Designing a nanobody against a YCII-related domain-containing protein

A proline stands out in a loop of this target, a YCII-related domain-containing protein from Bacteroidota. Beside its ring lie strands bearing leucines, a tyrosine and several lysines.

The target sequence is MKLLFKTANPETLKSAIIRKIEDAELKTWSILESGEVKYLKHTQQWGDKGVILLTTDTEKGALVVKVLKFPSVTEELKDFEGYYYGRFCEIIFVNFPGRFTSIERIGV

The starting nanobody is QLQLVESGGGLVQAGGSMRLSCAASGSIFDEEMGWHRQAPGKQRELVAAIAGEFPDYDDSVKGRFTISRDNTKNTVYLQMNSLKVEDTAVYYCARYRDGNLKSPYWGQGTQVTVSS

This is the structural model for those sequences.
Amino acid sequence: MKLLFKTANPETLKSAIIRKIEDAELKTWSILESGEVKYLKHTQQWGDKGVILLTTDTEKGALVVKVLKFPSVTEELKDFEGYYYGRFCEIIFVNFPGRFTSIERIGV
Amino acid sequence: QLQLVESGGGLVQAGGSMRLSCAASGSIFDEEMGWHRQAPGKQRELVAAIAGEFPDYDDSVKGRFTISRDNTKNTVYLQMNSLKVEDTAVYYCARYRDGNLKSPYWGQGTQVTVSS
């Protein structure tokens, strides 16, 4: 499953979210950087199971949000991804409510 | 349909090194990928998996094998060092749906033979 947040400027929104976490403004989130990629990691129970990958789709005008399960975790993604997406949506609704127009779910 | 093509297999002496490649027909940036192997008369077994930049390995290959990816080439690699005769198998690239390691999409496989 992925979420698409429709926005006029996906790269600016992605950068703003990451910066807010890096500035320690969101206490339940951290940045896990590996290679040149910055992943969002929940600092509580969901962070032990995986991370959130933010990408951009310039043609669709969207911020693309996907939960990635760590391969070592035996719990199935379908059993926890909804809670992880829910926690991410809280970031957007509370901190960036004017920065998107619609949300689309891709996949099941 | 994302297609997977493995290459790089062959014959190698024990203690040697080999690098396998898995070329995907489309973007793998947000895909969960892996390598499995099947020795003669045995079931197909997980060797290594990668989600984003986060790998995991079967205990039998830890410290000897490294999984990696190149998203610009849509390719997953398996670097195999310190090869042993028991590493002899057909190696399959896998794409996982939603982190499900038990029902992947498979490539066609590449033979790795380690001689003593």

That proline is Pro71, and the binder's CDR2 begins against it and the neighbouring strands, while CDR1 reaches target Lys2 and Lys66. Residues are numbered sequentially along each chain, not by an antibody scheme. All structures and outcomes here are computed, and none has been tested by experiment. Each trial modifies the best design so far, called the reference.

Trial 1. E31R, E53D and G99K alter all three CDRs. Binder Glu53 lies against target Ser34 and Tyr39, Gly99 grazes target Lys69 and Leu77, and Glu31 has no steady partner. The result is a large predicted loss, and no reliable complex emerges. Added positive charge may suit this lysine-rich site poorly, but the replacements cannot be judged separately.

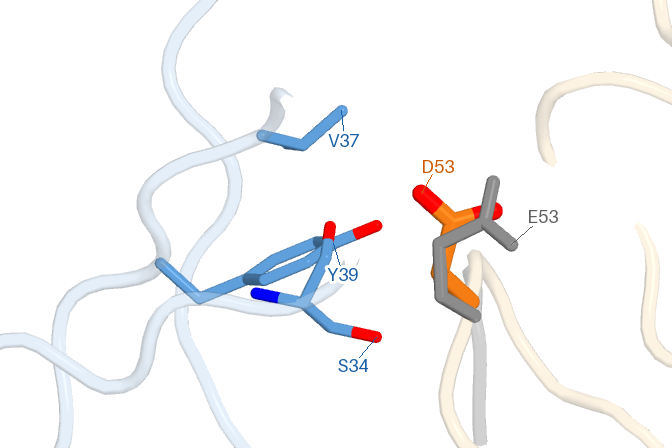
E53D, with the old side chain in gray, the new one in orange, and target Ser34, Val37 and Tyr39 in blue. Here and below, any dashes link polar atoms that lie close in one sampled model; the text follows the consensus of the predictions, so the two can differ.

Trial 2. G52L and D56Y in CDR2 accompany K102R in CDR3. Binder Gly52 hardly reaches target Tyr39 and Leu68, Asp56 rests on target Pro71 and Ser72, and Lys102 makes no lasting contact. Predicted affinity increases, and all three enter the reference. Leu52 packs against target Tyr39 and Leu68, Tyr56 extends along the target loop to Thr74, and Arg102 remains unpaired. Binder Glu31 and Glu32 also gain salt bridges. Added packing plausibly helps, though no replacement is isolated here.

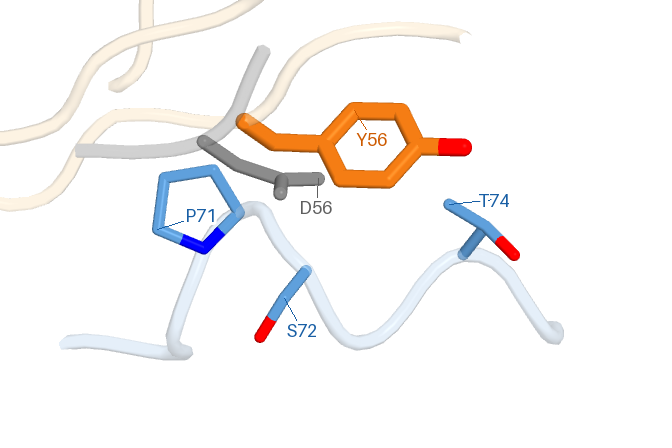
D56Y beside target Pro71, Ser72 and Thr74.

Trial 3. L52F puts an aromatic ring where the binder's leucine meets target Tyr39 and Leu68. The variant scores far below the reference and cannot be placed confidently. The space probably fits a branched aliphatic side chain better than a larger, rigid ring.

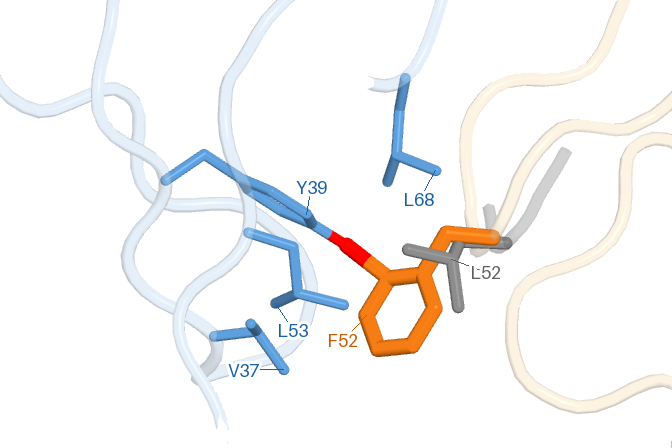
L52F among target Val37, Tyr39, Leu53 and Leu68.

Trial 4. E53R reverses the charge of a CDR2 residue that hydrogen-bonds to target Ser34 and Tyr39. Predicted affinity decreases sharply, leaving no dependable pose. Glutamate can accept hydrogen bonds from both hydroxyls, a role the longer arginine side chain presumably cannot fill.

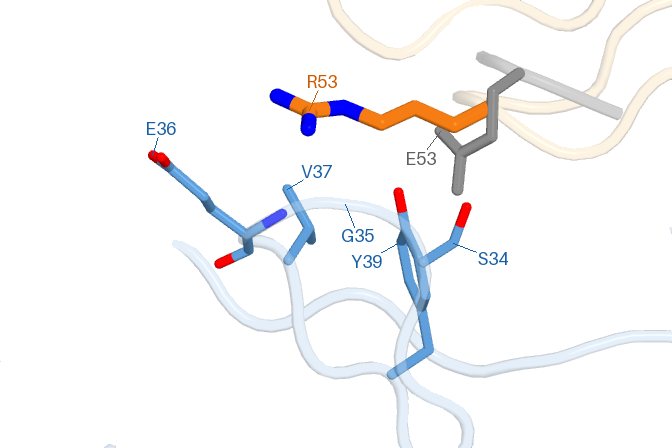
E53R near target Ser34, Gly35 and Tyr39.

Trial 5. I50T makes a CDR2 residue that only brushes target Pro71 smaller and more polar. A large predicted loss follows, with the binding geometry uncertain. Target contacts do not explain this; the isoleucine may support the nanobody's own loop.

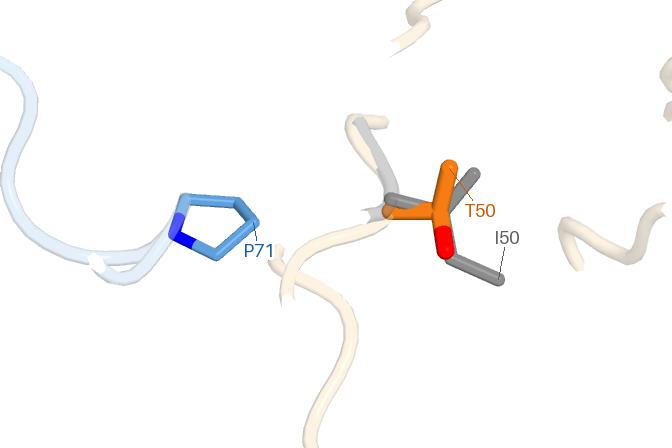
I50T laid onto the reference pose, beside target Pro71.

Trial 6. F54Y adds a hydroxyl to the CDR2 ring that sits among target Leu32, Tyr39, Phe70 and Pro71. This design falls far below the reference in predicted affinity and has no convincing pose. The largely nonpolar pocket probably lacks room or a partner for the hydroxyl.

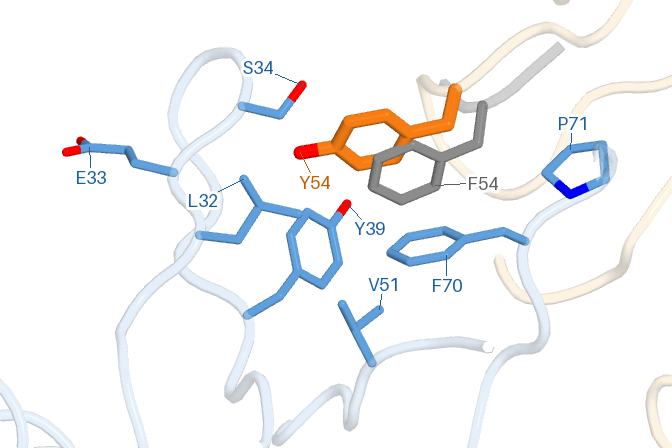
F54Y with target Leu32, Tyr39, Val51, Phe70 and Pro71.

Trial 7. E31D, A51D and E53A come together. Binder Glu31 forms a salt bridge with target Lys66, Ala51 touches target Pro71, and Glu53 bonds to target Ser34 and Tyr39. The predicted loss is large, and new contacts cannot be assigned. A charge against proline, a shortened salt-bridge partner or missing hydrogen bonds could each contribute.

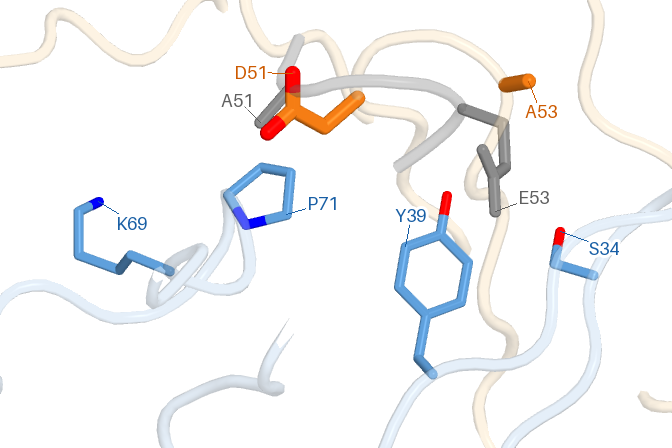
E53A and A51D with target Ser34, Tyr39, Lys69 and Pro71.

Trial 8. Y56D restores the original aspartate where the binder's tyrosine covers target Pro71, Ser72 and Thr74. Predicted affinity decreases steeply, with no trustworthy pose. Tyr56 therefore matters in this reference, probably because aspartate is too short to cover as much of the loop.

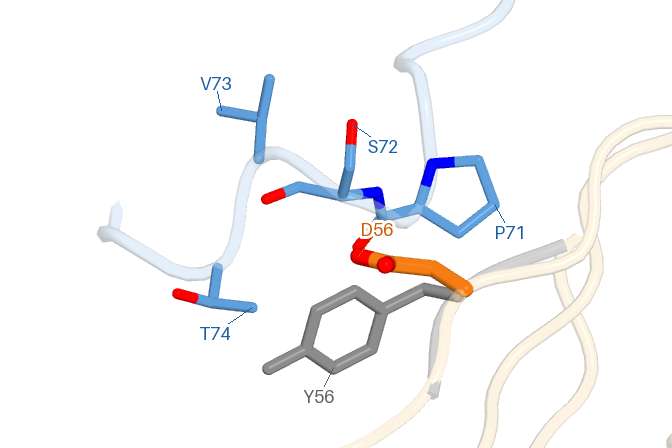
Y56D laid onto the reference pose, along target Pro71 to Thr74.

Trial 9. D98L removes a CDR3 negative charge that lies near another, target Glu81. The variant scores about level with the reference, which is retained. Leu98 touches target Val108, but neither this contact nor relief of repulsion seems to count for much.

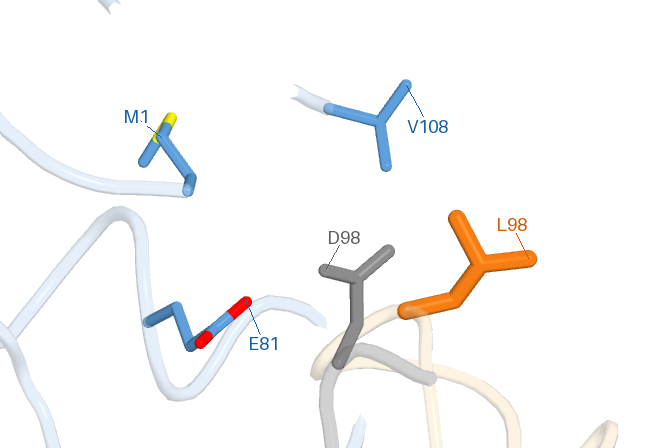
D98L with target Met1, Glu81 and Val108.

Trial 10. E32Y replaces a CDR1 glutamate that forms a salt bridge with target Lys69 and touches Pro71. It brings a large predicted gain and joins the reference. Tyr32 packs against target Leu68 and hydrogen-bonds to the backbone of Lys69. Binder Phe29, Ala51 and Leu52 gain packing too, while Glu31 loses its bridge to target Lys66. Covering the nonpolar strand surface apparently outweighs both salt bridges.

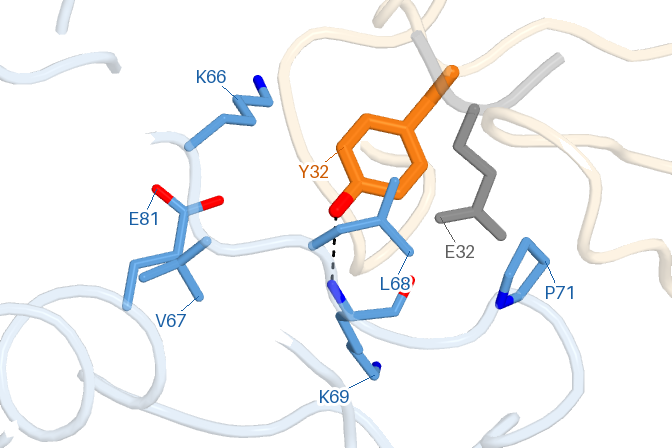
E32Y beside target Lys66, Leu68, Lys69 and Pro71.

Trial 11. Y32A is combined with N100D and R102N in CDR3. Binder Tyr32 holds target Leu68 and Lys69, Asn100 hydrogen-bonds to target Lys69 and the Leu77 backbone, and Arg102 now pairs with target Glu76. Together they score far below the reference. The pose shifts, Ala32 has no steady partner, and Asp100 and Asn102 only skim the target. The cost may be shared between the two loops.

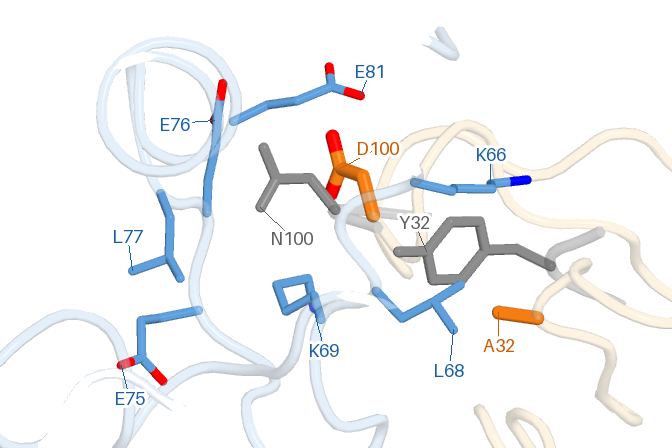
N100D and Y32A with target Leu68, Lys69, Glu76 and Leu77.

Trial 12. Y56R exchanges the CDR2 ring lying along target Pro71, Ser72 and Thr74 for a long, charged side chain. Predicted affinity is essentially unchanged, and tyrosine stays. Arg56 covers the same residues, suggesting, alongside the aspartate result, that reach matters more here than aromaticity.

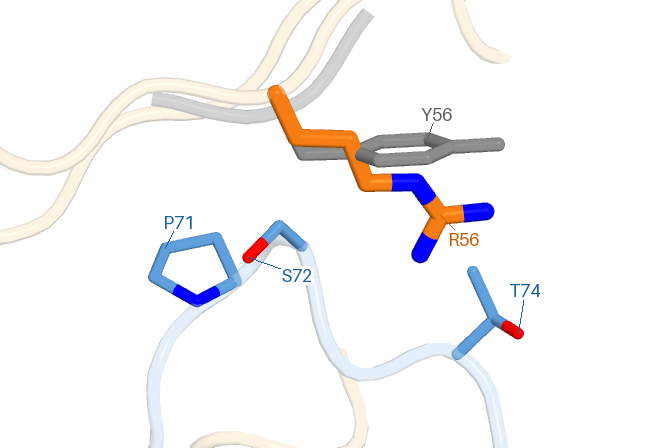
Y56R beside target Pro71, Ser72 and Thr74.

Trial 13. A51V enlarges a CDR2 alanine that touches target Leu68 and Pro71. The variant scores above the reference and takes its place. Binder Val51 keeps only the proline contact, but Tyr32 now also meets that proline, and binder Asp30 gains a salt bridge to target Lys66. The benefit may be indirect, through a small adjustment of neighbouring residues.

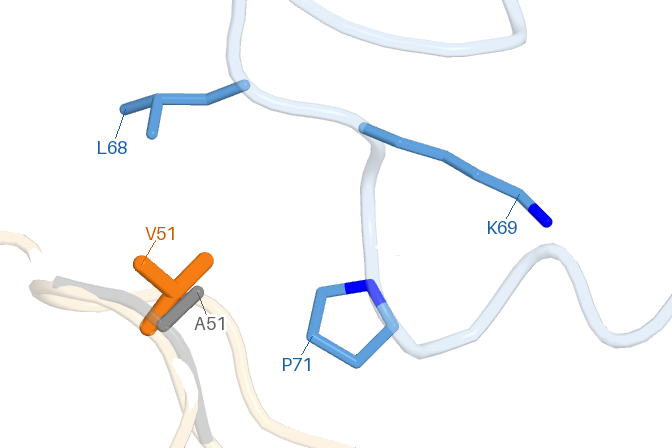
A51V near target Leu68, Lys69 and Pro71.

Trial 14. Y32V changes only the CDR1 tyrosine, which contacts target Leu68, Pro71 and the Lys69 backbone. The outcome is a large predicted loss. Val32 makes no lasting contact, probably because it is too short and has no hydroxyl to offer.

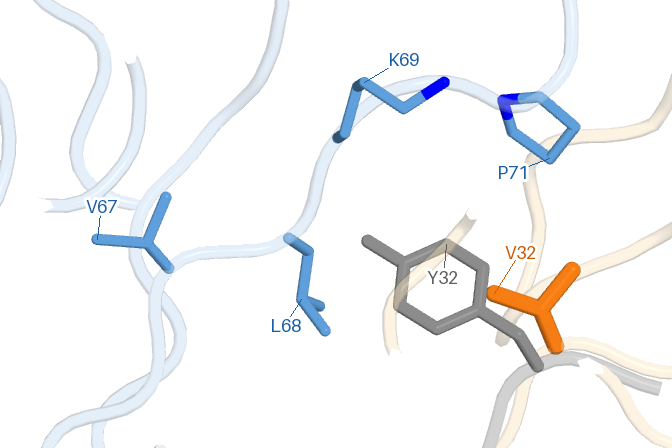
Y32V with target Val67, Leu68, Lys69 and Pro71.

Trial 15. Y32F, F54M and G99Y span the three CDRs. Binder Tyr32 bonds to the target's Lys69 backbone, Gly99 grazes that lysine, and Phe54 sits among target Leu32, Tyr39, Val51 and Phe70. Predicted affinity decreases greatly. Phe32 lacks the hydrogen bond, Met54 trades target Leu32 for Leu68, and Tyr99 gains contacts with target Lys69, Phe80 and Glu81. Losing the hydroxyl or the pocket's ring may outweigh those additions, though the effects are not separable.

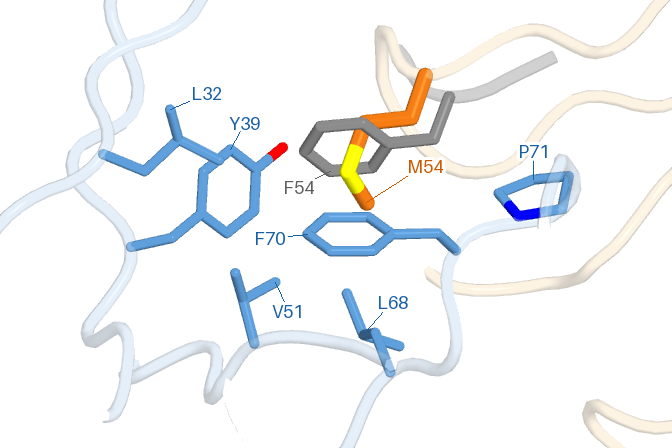
F54M among target Leu32, Tyr39, Val51, Leu68 and Phe70.

Trial 16. P55I replaces a CDR2 proline in marginal contact with target Pro71 and Ser72. The prediction hardly moves, so the reference stands. Ile55 remains just as peripheral, which suggests that the interface depends little on this side chain.

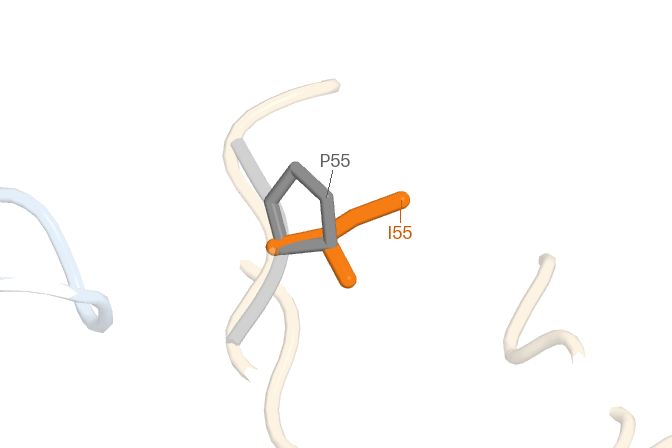
P55I, with no target residue close enough to be drawn.

Trial 17. F54V puts a small, branched side chain in place of the CDR2 ring enclosed by target Leu32, Tyr39, Val51 and Phe70. It scores far below the reference, without a credible pose. Nonpolar character alone seems insufficient, since valine would leave much of the pocket empty.

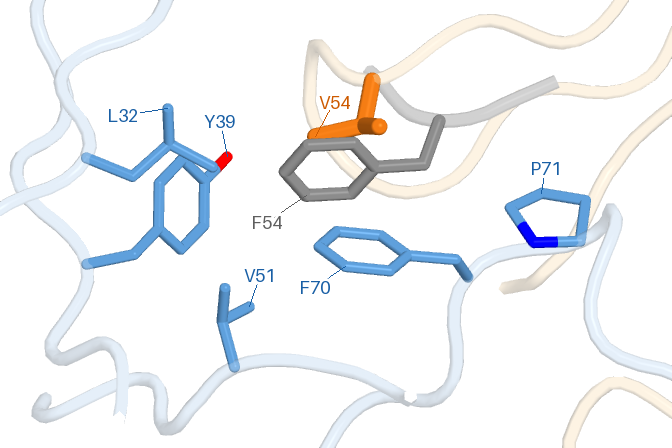
F54V among target Leu32, Tyr39, Val51, Phe70 and Pro71.

The best design overall is the reference from trial 13, carrying E32Y, A51V, G52L, D56Y and K102R. Its interface is confidently modelled, and its predicted affinity is far above that of the starting nanobody.

Its sequence is QLQLVESGGGLVQAGGSMRLSCAASGSIFDEYMGWHRQAPGKQRELVAAIVLEFPYYDDSVKGRFTISRDNTKNTVYLQMNSLKVEDTAVYYCARYRDGNLRSPYWGQGTQVTVSS

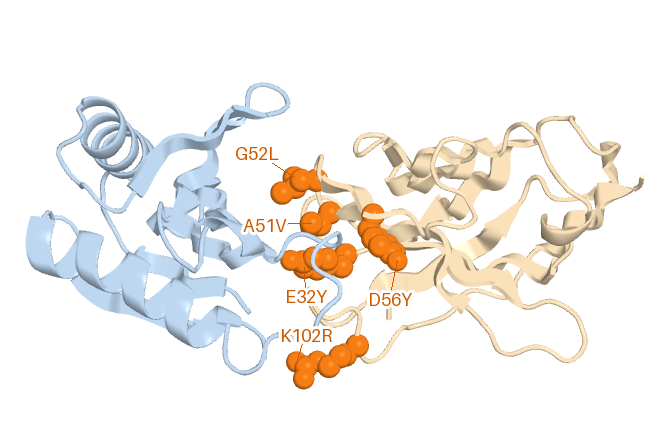
The final complex, with the target in pale blue, the binder in pale orange and side chains that differ from the start as orange spheres.

The predictions favor a binder that covers the target's nonpolar surface from Tyr39 and Leu68 to Pro71. In CDR1, they favor tyrosine at position 32, combining packing with a backbone hydrogen bond. In CDR2, they favor a small nonpolar valine at 51, leucine at 52, phenylalanine at 54 and a long side chain, tyrosine or arginine, at 56. Glutamate is the safest choice at 53, although its final contact, with target Gly35, does not explain why. Around this core, binder Phe29 rests on target Leu53 and Thr55, Asp30 pairs with target Lys2 and Lys66, and Asn100 and Arg102 engage target Lys69 and Glu76.

The predictions argue against short side chains at binder positions 32 and 56, threonine at 50, phenylalanine at 52, arginine at 53, and either tyrosine or valine at 54. At this site, they favor a close match of size and shape over simply adding bulk.